Student: A tryptophan lies among the helices that form this site on an Imm30 family immunity protein from Methylorubrum podarium.

The target sequence is MSGADRSAWDALRHEVERGGARPHVIDTLIGRLPDRRDAGATAALLSLLSDRAPYDEGMFSILHAAEAADDATYVAGLLESVETLTTAAPRWASIVLMRVLNHEGSRDALVRQVRAAPVAVKEAVRSLAERIDAASPEFRNRTAPVILAAG

The starting minibinder is DDDDEDEKESKKAKEEAKELTKEKFEELVKLFPKSDNRSYYPEAKTKAAREKLKKEERILIMIAYYLFNNPEE

Structure prediction before any mutation:
Amino acid sequence: MSGADRSAWDALRHEVERGGARPHVIDTLIGRLPDRRDAGATAALLSLLSDRAPYDEGMFSILHAAEAADDATYVAGLLESVETLTTAAPRWASIVLMRVLNHEGSRDALVRQVRAAPVAVKEAVRSLAERIDAASPEFRNRTAPVILAAG
Amino acid sequence: DDDDEDEKESKKAKEEAKELTKEKFEELVKLFPKSDNRSYYPEAKTKAAREKLKKEERILIMIAYYLFNNPEE
Repeated sequence: MSGADRSAWDALRHEVERGGARPHVIDTLIGRLPDRRDAGATAALLSLLSDRAPYDEGMFSILHAAEAADDATYVAGLLESVETLTTAAPRWASIVLMRVLNHEGSRDALVRQVRAAPVAVKEAVRSLAERIDAASPEFRNRTAPVILAAG
Repeated sequence: DDDDEDEKESKKAKEEAKELTKEKFEELVKLFPKSDNRSYYPEAKTKAAREKLKKEERILIMIAYYLFNNPEE
């Protein structure tokens, strides 16, 4: 990773963690990131999500940037970050998972990949999916296959 | 101005989520889209598409806050 790339990532992290986390600033800084579609970039973006952020729109800008990867890459990045995400930002973790569950391609990728995941990753995914499942039967058809796969 | 209005809308959604009853929550979940929500990514390019995206995202925000609104439950 080049020094310019590291600086772009540092600027985004600084705005989210120390700045105002303002949507237009976040959009600008995301535009300066390298155009990468690997799991590491996805995980880095998801790690910036915060339940304390003042603007939901800024968090969605970050989430949309992570979701730009193909389904398999996005899910791989999610699995790299899910333990930290569920602890540090549980509300945004639930939003991330609900969007994965509501999209057939990413839901199927999650079912396939979580089967091979380490136990701690399986437990984080299962716990979050079970919380969503318990909240309403309306989720059941989407949560059930993931809960089983994380089993 | 515009930033102030966006901040007010975000605060309003958070306050409304704190007051959701289980009955209202279940009604809200039925509005949760059953089709591919990600069809609007990246950022919607028309005003109508942006408004539709905002409505769907607000539903997700309210659901998420309800799920974790009472940590002692």

Tutor: That is the target's Trp92. The binder meets the site with three helices and a loop, and each step alters the best design so far, called the reference. All structures and binding effects here are computed, not measured, and may be mistaken.

Student: What happens with Y41A and I61S?

Tutor: Predicted binding is reduced. The binder's loop residue Tyr41 rests on target His64, which alanine does not hold. On helix 3, Ile61 covers the target's Asp56, Phe60 and Trp92, whereas serine hydrogen-bonds to Asp56 and Arg91. Those bonds may be poor compensation for lost nonpolar packing, though either change could be responsible.

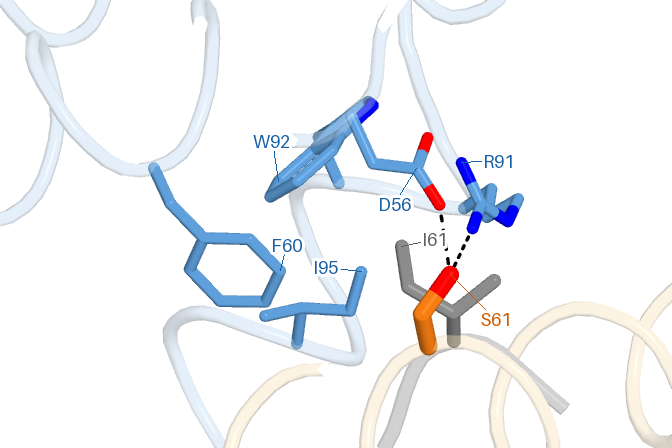
I61S near target Asp56, Phe60, Arg91 and Trp92, with the old side chain gray, the new one orange and target residues blue. Only one of the repeated predictions is pictured each time, with dashes for its possible hydrogen bonds; a bond that most other predictions lack is treated as absent in the text.

Student: And F32L with L67F?

Tutor: This pair is predicted to bind far worse. In the reference, Phe32 on helix 2 packs against the target's Met98, Asn102 and Phe139, and Leu67 on helix 3 makes a backbone hydrogen bond to target Arg131. The variant has no reliable placement, so its contacts cannot explain the loss.

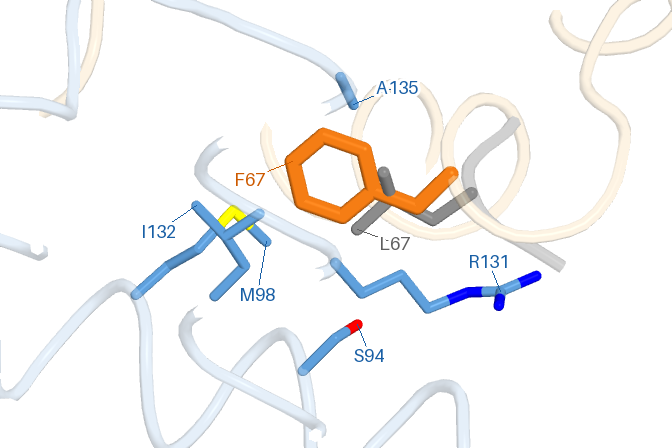
L67F beside target Met98, Arg131 and Ala135.

Student: What about S10K and Y65K?

Tutor: Together they are predicted to be deleterious. Ser10 on helix 1 only grazes target residues 54 to 56, and lysine finds no lasting partner. On helix 3, Tyr65 lies against target Arg91, which Lys65 hardly reaches. Trading a ring for a positive charge beside arginine is a plausible cost, but is not tested alone.

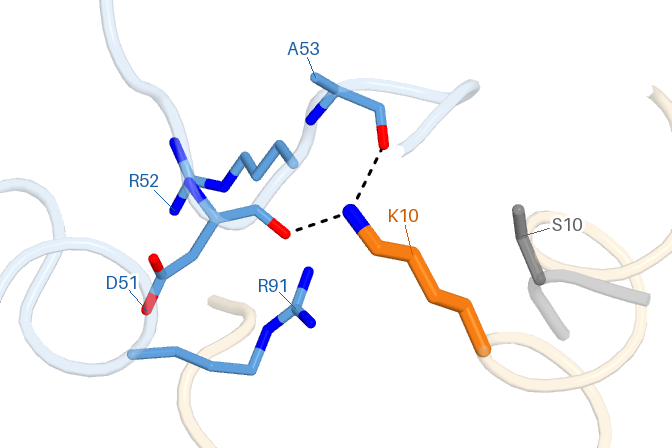
S10K near target Asp51, Arg52 and Ala53, with the old binder laid onto the new pose.

Student: How does A64M fare?

Tutor: It is predicted to bind worse. Methionine touches the same target residues as this helix 3 alanine, Arg91 and Ile95, while the binder's Tyr65 and Leu67 lose their contacts with Arg91 and Arg131 respectively. I infer that the space is tight and extra bulk displaces the neighbours.

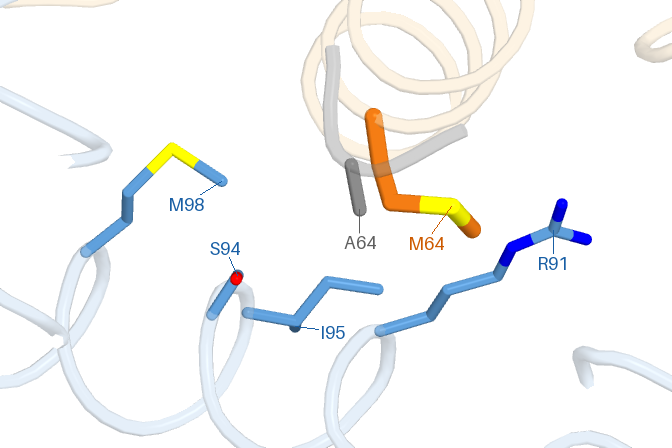
A64M beside target Arg91 and Ile95.

Student: What does D36E do in the loop?

Tutor: It reduces predicted binding. The binder's Asp36 packs and hydrogen-bonds with target His103. Glutamate retains a backbone bond there but loses the packing and approaches target Glu104. The longer side chain may bring like charges too close, and the binder's Ser35 also loses its bond to target Asn102.

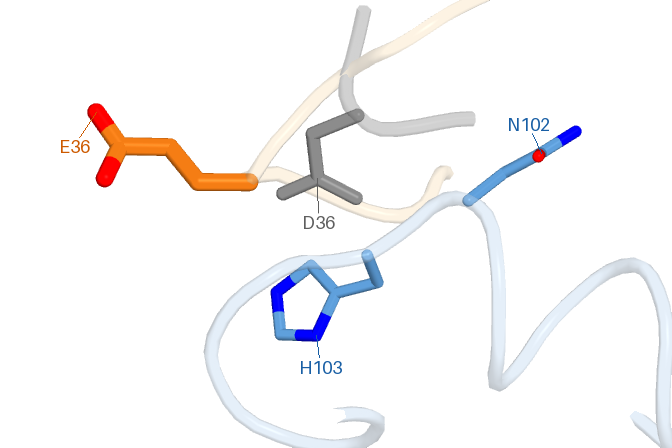
D36E beside target Asn102 and His103.

Student: And L67I?

Tutor: Predicted binding is improved, and this becomes the reference. Isoleucine keeps leucine's backbone bond to target Arg131 and adds packing against that residue and Ala135. Next door, the binder's Phe68 gains contact with target Ser94. Branching closer to the backbone seems to fit this surface better at the same size.

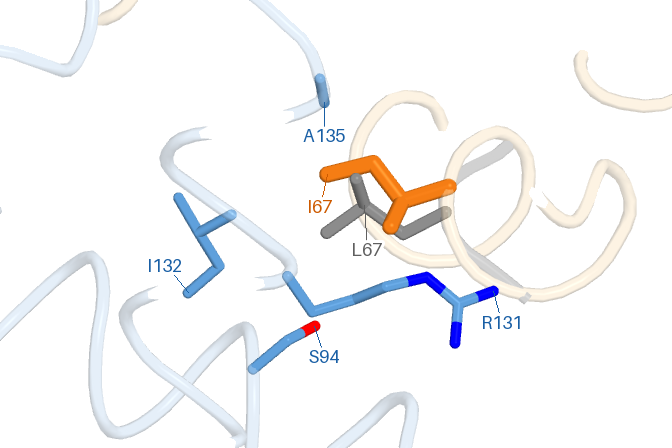
L67I beside target Arg131 and Ala135.

Student: What follows from F25W and N69M?

Tutor: Predicted binding is greatly reduced. In the reference, Phe25 on helix 2 sits against target Ala135, and Asn69 on helix 3 hydrogen-bonds to target Arg91. Tryptophan is bulkier and methionine cannot bond as an amide does, but the variant's position is too uncertain to show whether either matters.

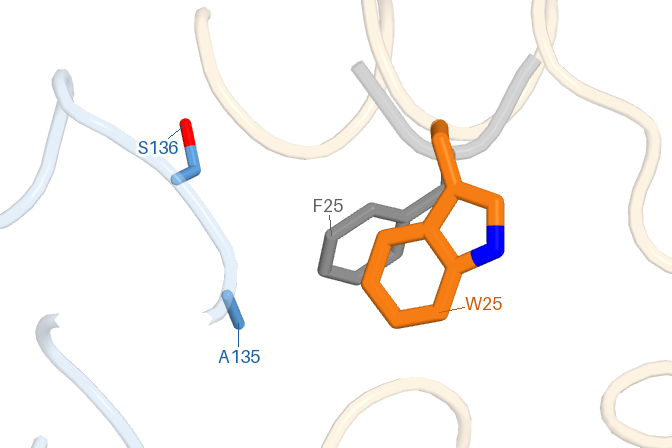
F25W near target Ala135 and Ser136, with the variant laid onto the earlier design's pose.

Student: How about D3Y?

Tutor: That is predicted to be deleterious. Asp3, early in helix 1, hydrogen-bonds to target His24 and packs against Tyr55. Tyrosine keeps the bond but leans on His24 instead, and the binder's Ser10 and Lys14 lose contacts with target Asp56. The larger ring may shift the helix.

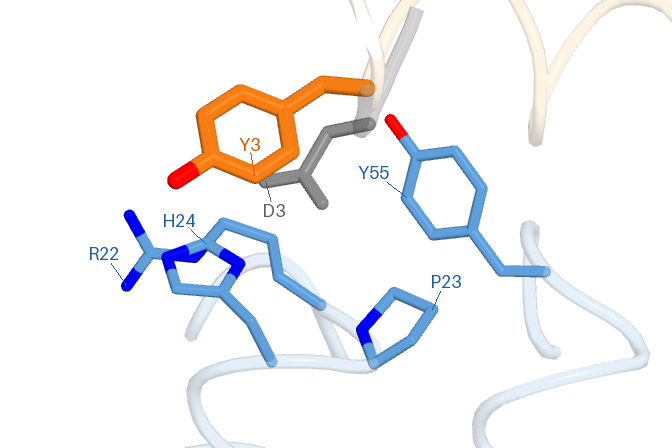
D3Y beside target His24 and Tyr55.

Student: What is the effect of P33L?

Tutor: Predicted binding is essentially unchanged, so the reference stays. Pro33 on helix 2 makes a backbone hydrogen bond to target Asn102, whereas leucine packs against Glu138 and Phe139. The binder's Lys14 also loses its salt bridge to target Asp56, so gains and losses may cancel.

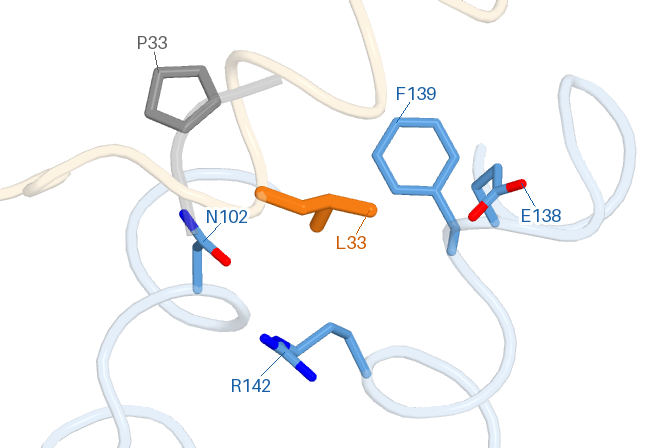
P33L near target Asn102, Glu138 and Phe139.

Student: And E7L together with P33L?

Tutor: The pair is predicted to bind better, and both changes enter the reference. Glu7 on helix 1 touches target Tyr55, while leucine covers Pro54 as well, a sensible match for two rings. Leu33 again meets target Glu138 and Phe139. Since P33L alone is neutral in the predictions, E7L appears to make the difference, although it may need its partner.

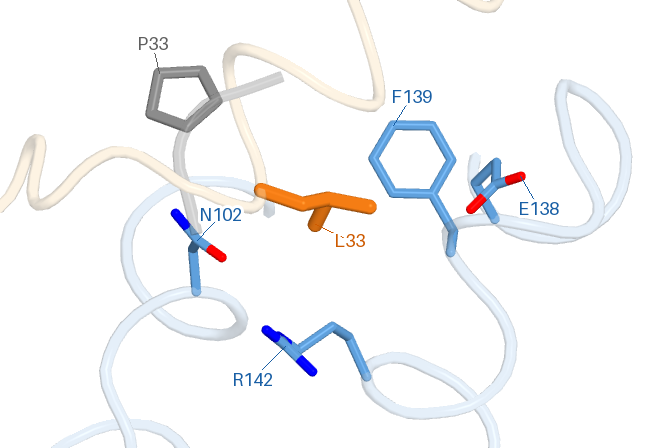
P33L, here accompanying E7L, near target Glu138 and Phe139.

Student: What about L60R and I61R on helix 3?

Tutor: They are predicted to be strongly deleterious. The binder's Leu60 lies on target Ile95, Met98 and Arg99, but arginine keeps only Arg99, a like charge. The binder's Arg61 forms salt bridges to target Asp56 and Glu57 yet leaves Trp92. Those bridges apparently cannot pay for charging a largely nonpolar patch.

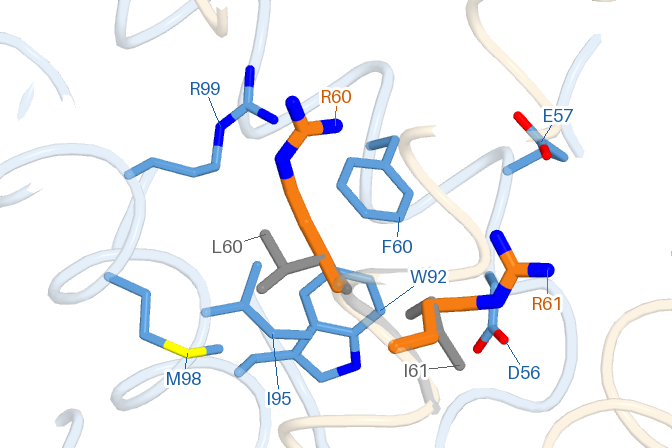
L60R and I61R near target Asp56, Glu57, Trp92, Ile95, Met98 and Arg99.

Student: How do L7A and F68W compare?

Tutor: The pair is predicted to be neutral and is not kept. Alanine at binder position 7 retains target Tyr55 but loses Pro54. On helix 3, Phe68 packs against target Pro90, Arg91, Ser94 and Arg131. Tryptophan occupies the same area, hydrogen-bonding to Ser94 and the Pro90 backbone. A gain could be masking a loss, or both changes could be mild.

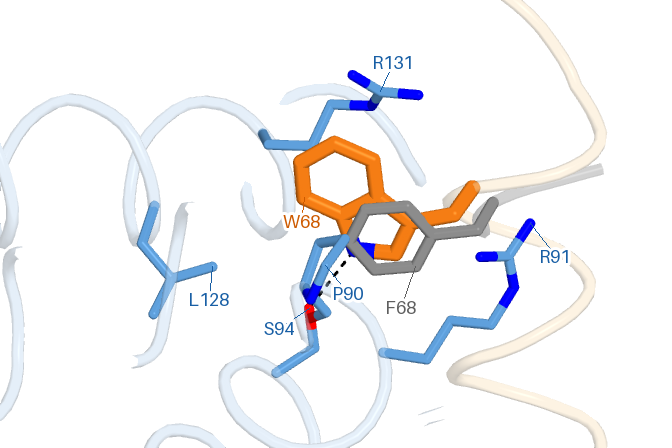
F68W among target Pro90, Arg91, Ser94 and Arg131.

Student: And V29L with I61Y?

Tutor: That design is predicted to bind worse. Val29 on helix 2 packs against target Ser136, Glu138 and Phe139, while leucine merely brushes the first two. The binder's Tyr61 keeps target Asp56 and Trp92 but loses Phe60. Both larger residues seem to fit less closely, and their effects cannot be separated.

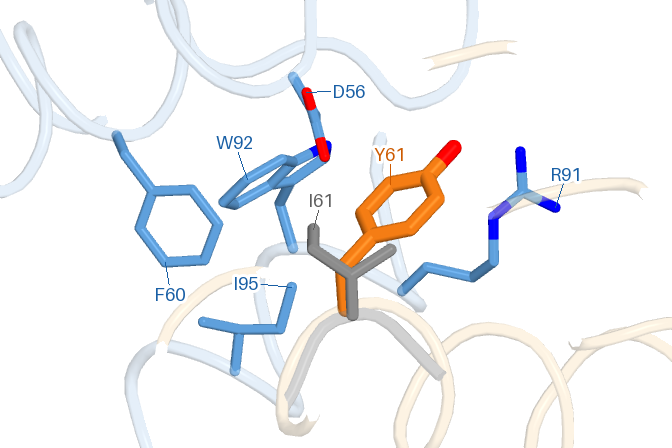
I61Y near target Asp56, Phe60 and Trp92.

Student: What does Y40F do?

Tutor: It leaves predicted binding about the same, and the reference stands. This loop ring moves from target His64 to Ala68, which suggests that its hydroxyl contributes little.

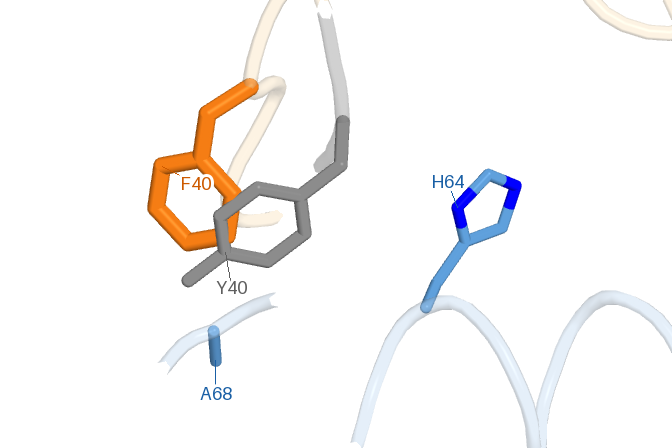
Y40F near target His64 and Ala68.

Student: What about R38F and I61V?

Tutor: Predicted binding is roughly unchanged, so neither is adopted. The loop's Arg38 packs against target Glu67 and His103, forms a salt bridge with Asp71 and hydrogen-bonds to Ser106. Phenylalanine gives all that up and only skims Arg99. The binder's Val61 preserves isoleucine's contacts with target Asp56, Phe60 and Trp92. Unless valine compensates, the arginine matters less than its contacts suggest.

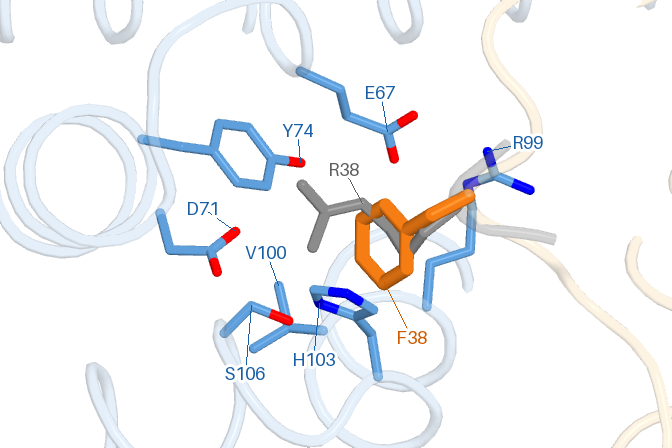
R38F near target Glu67, Asp71, Arg99, His103 and Ser106.

Student: And S10T?

Tutor: It is predicted to be neutral and is not carried forward. Like the binder's Ser10, threonine packs against target Asp56 and hydrogen-bonds to its backbone. It also touches Tyr55, with no evident benefit.

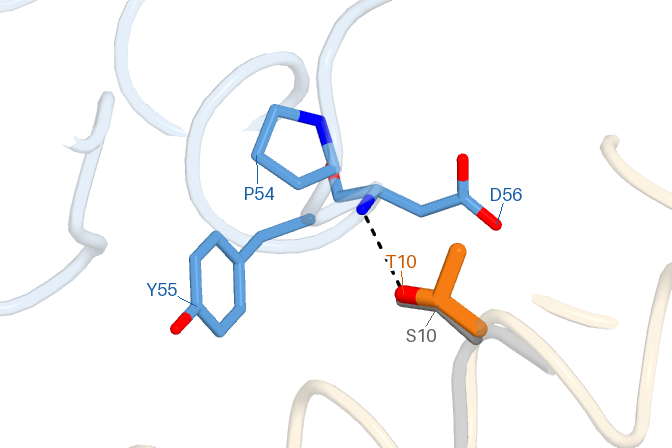
S10T beside target Tyr55 and Asp56.

Student: Which design is best overall?

Tutor: The one carrying E7L, P33L and L67I. It is predicted to bind far better than the start, with a confidently modelled interface.

Its sequence is DDDDEDLKESKKAKEEAKELTKEKFEELVKLFLKSDNRSYYPEAKTKAAREKLKKEERILIMIAYYIFNNPEE

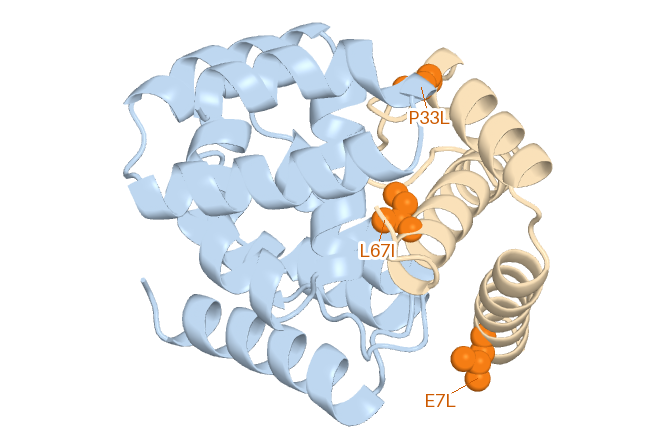
The final complex, with the target pale blue, the binder pale orange and the side chains that differ from the start as orange spheres.

Student: So what does this target want from a binder?

Tutor: The predictions favor closely fitted nonpolar side chains on helix 3: leucine at 60 against target Ile95 and Met98, isoleucine or perhaps valine at 61 against Phe60 and Trp92, alanine at 64, isoleucine at 67 near Ala135, and an aromatic ring at 68 by Pro90 and Arg91. On helix 2, the binder's Phe25, Val29 and Phe32 cover the target around Ala135 and Phe139, though none is changed alone. Leucines at binder positions 7 and 33 are favored together, with a small polar residue at 10 and aspartates at 3 and 36. Loop positions 38 and 40 appear more tolerant.

The predictions argue against bulk at binder positions 3 and 64, a longer acid at 36 and, judging from paired changes, arginines at 60 and 61. New hydrogen bonds or salt bridges do not appear to make up for lost packing around the target's Trp92.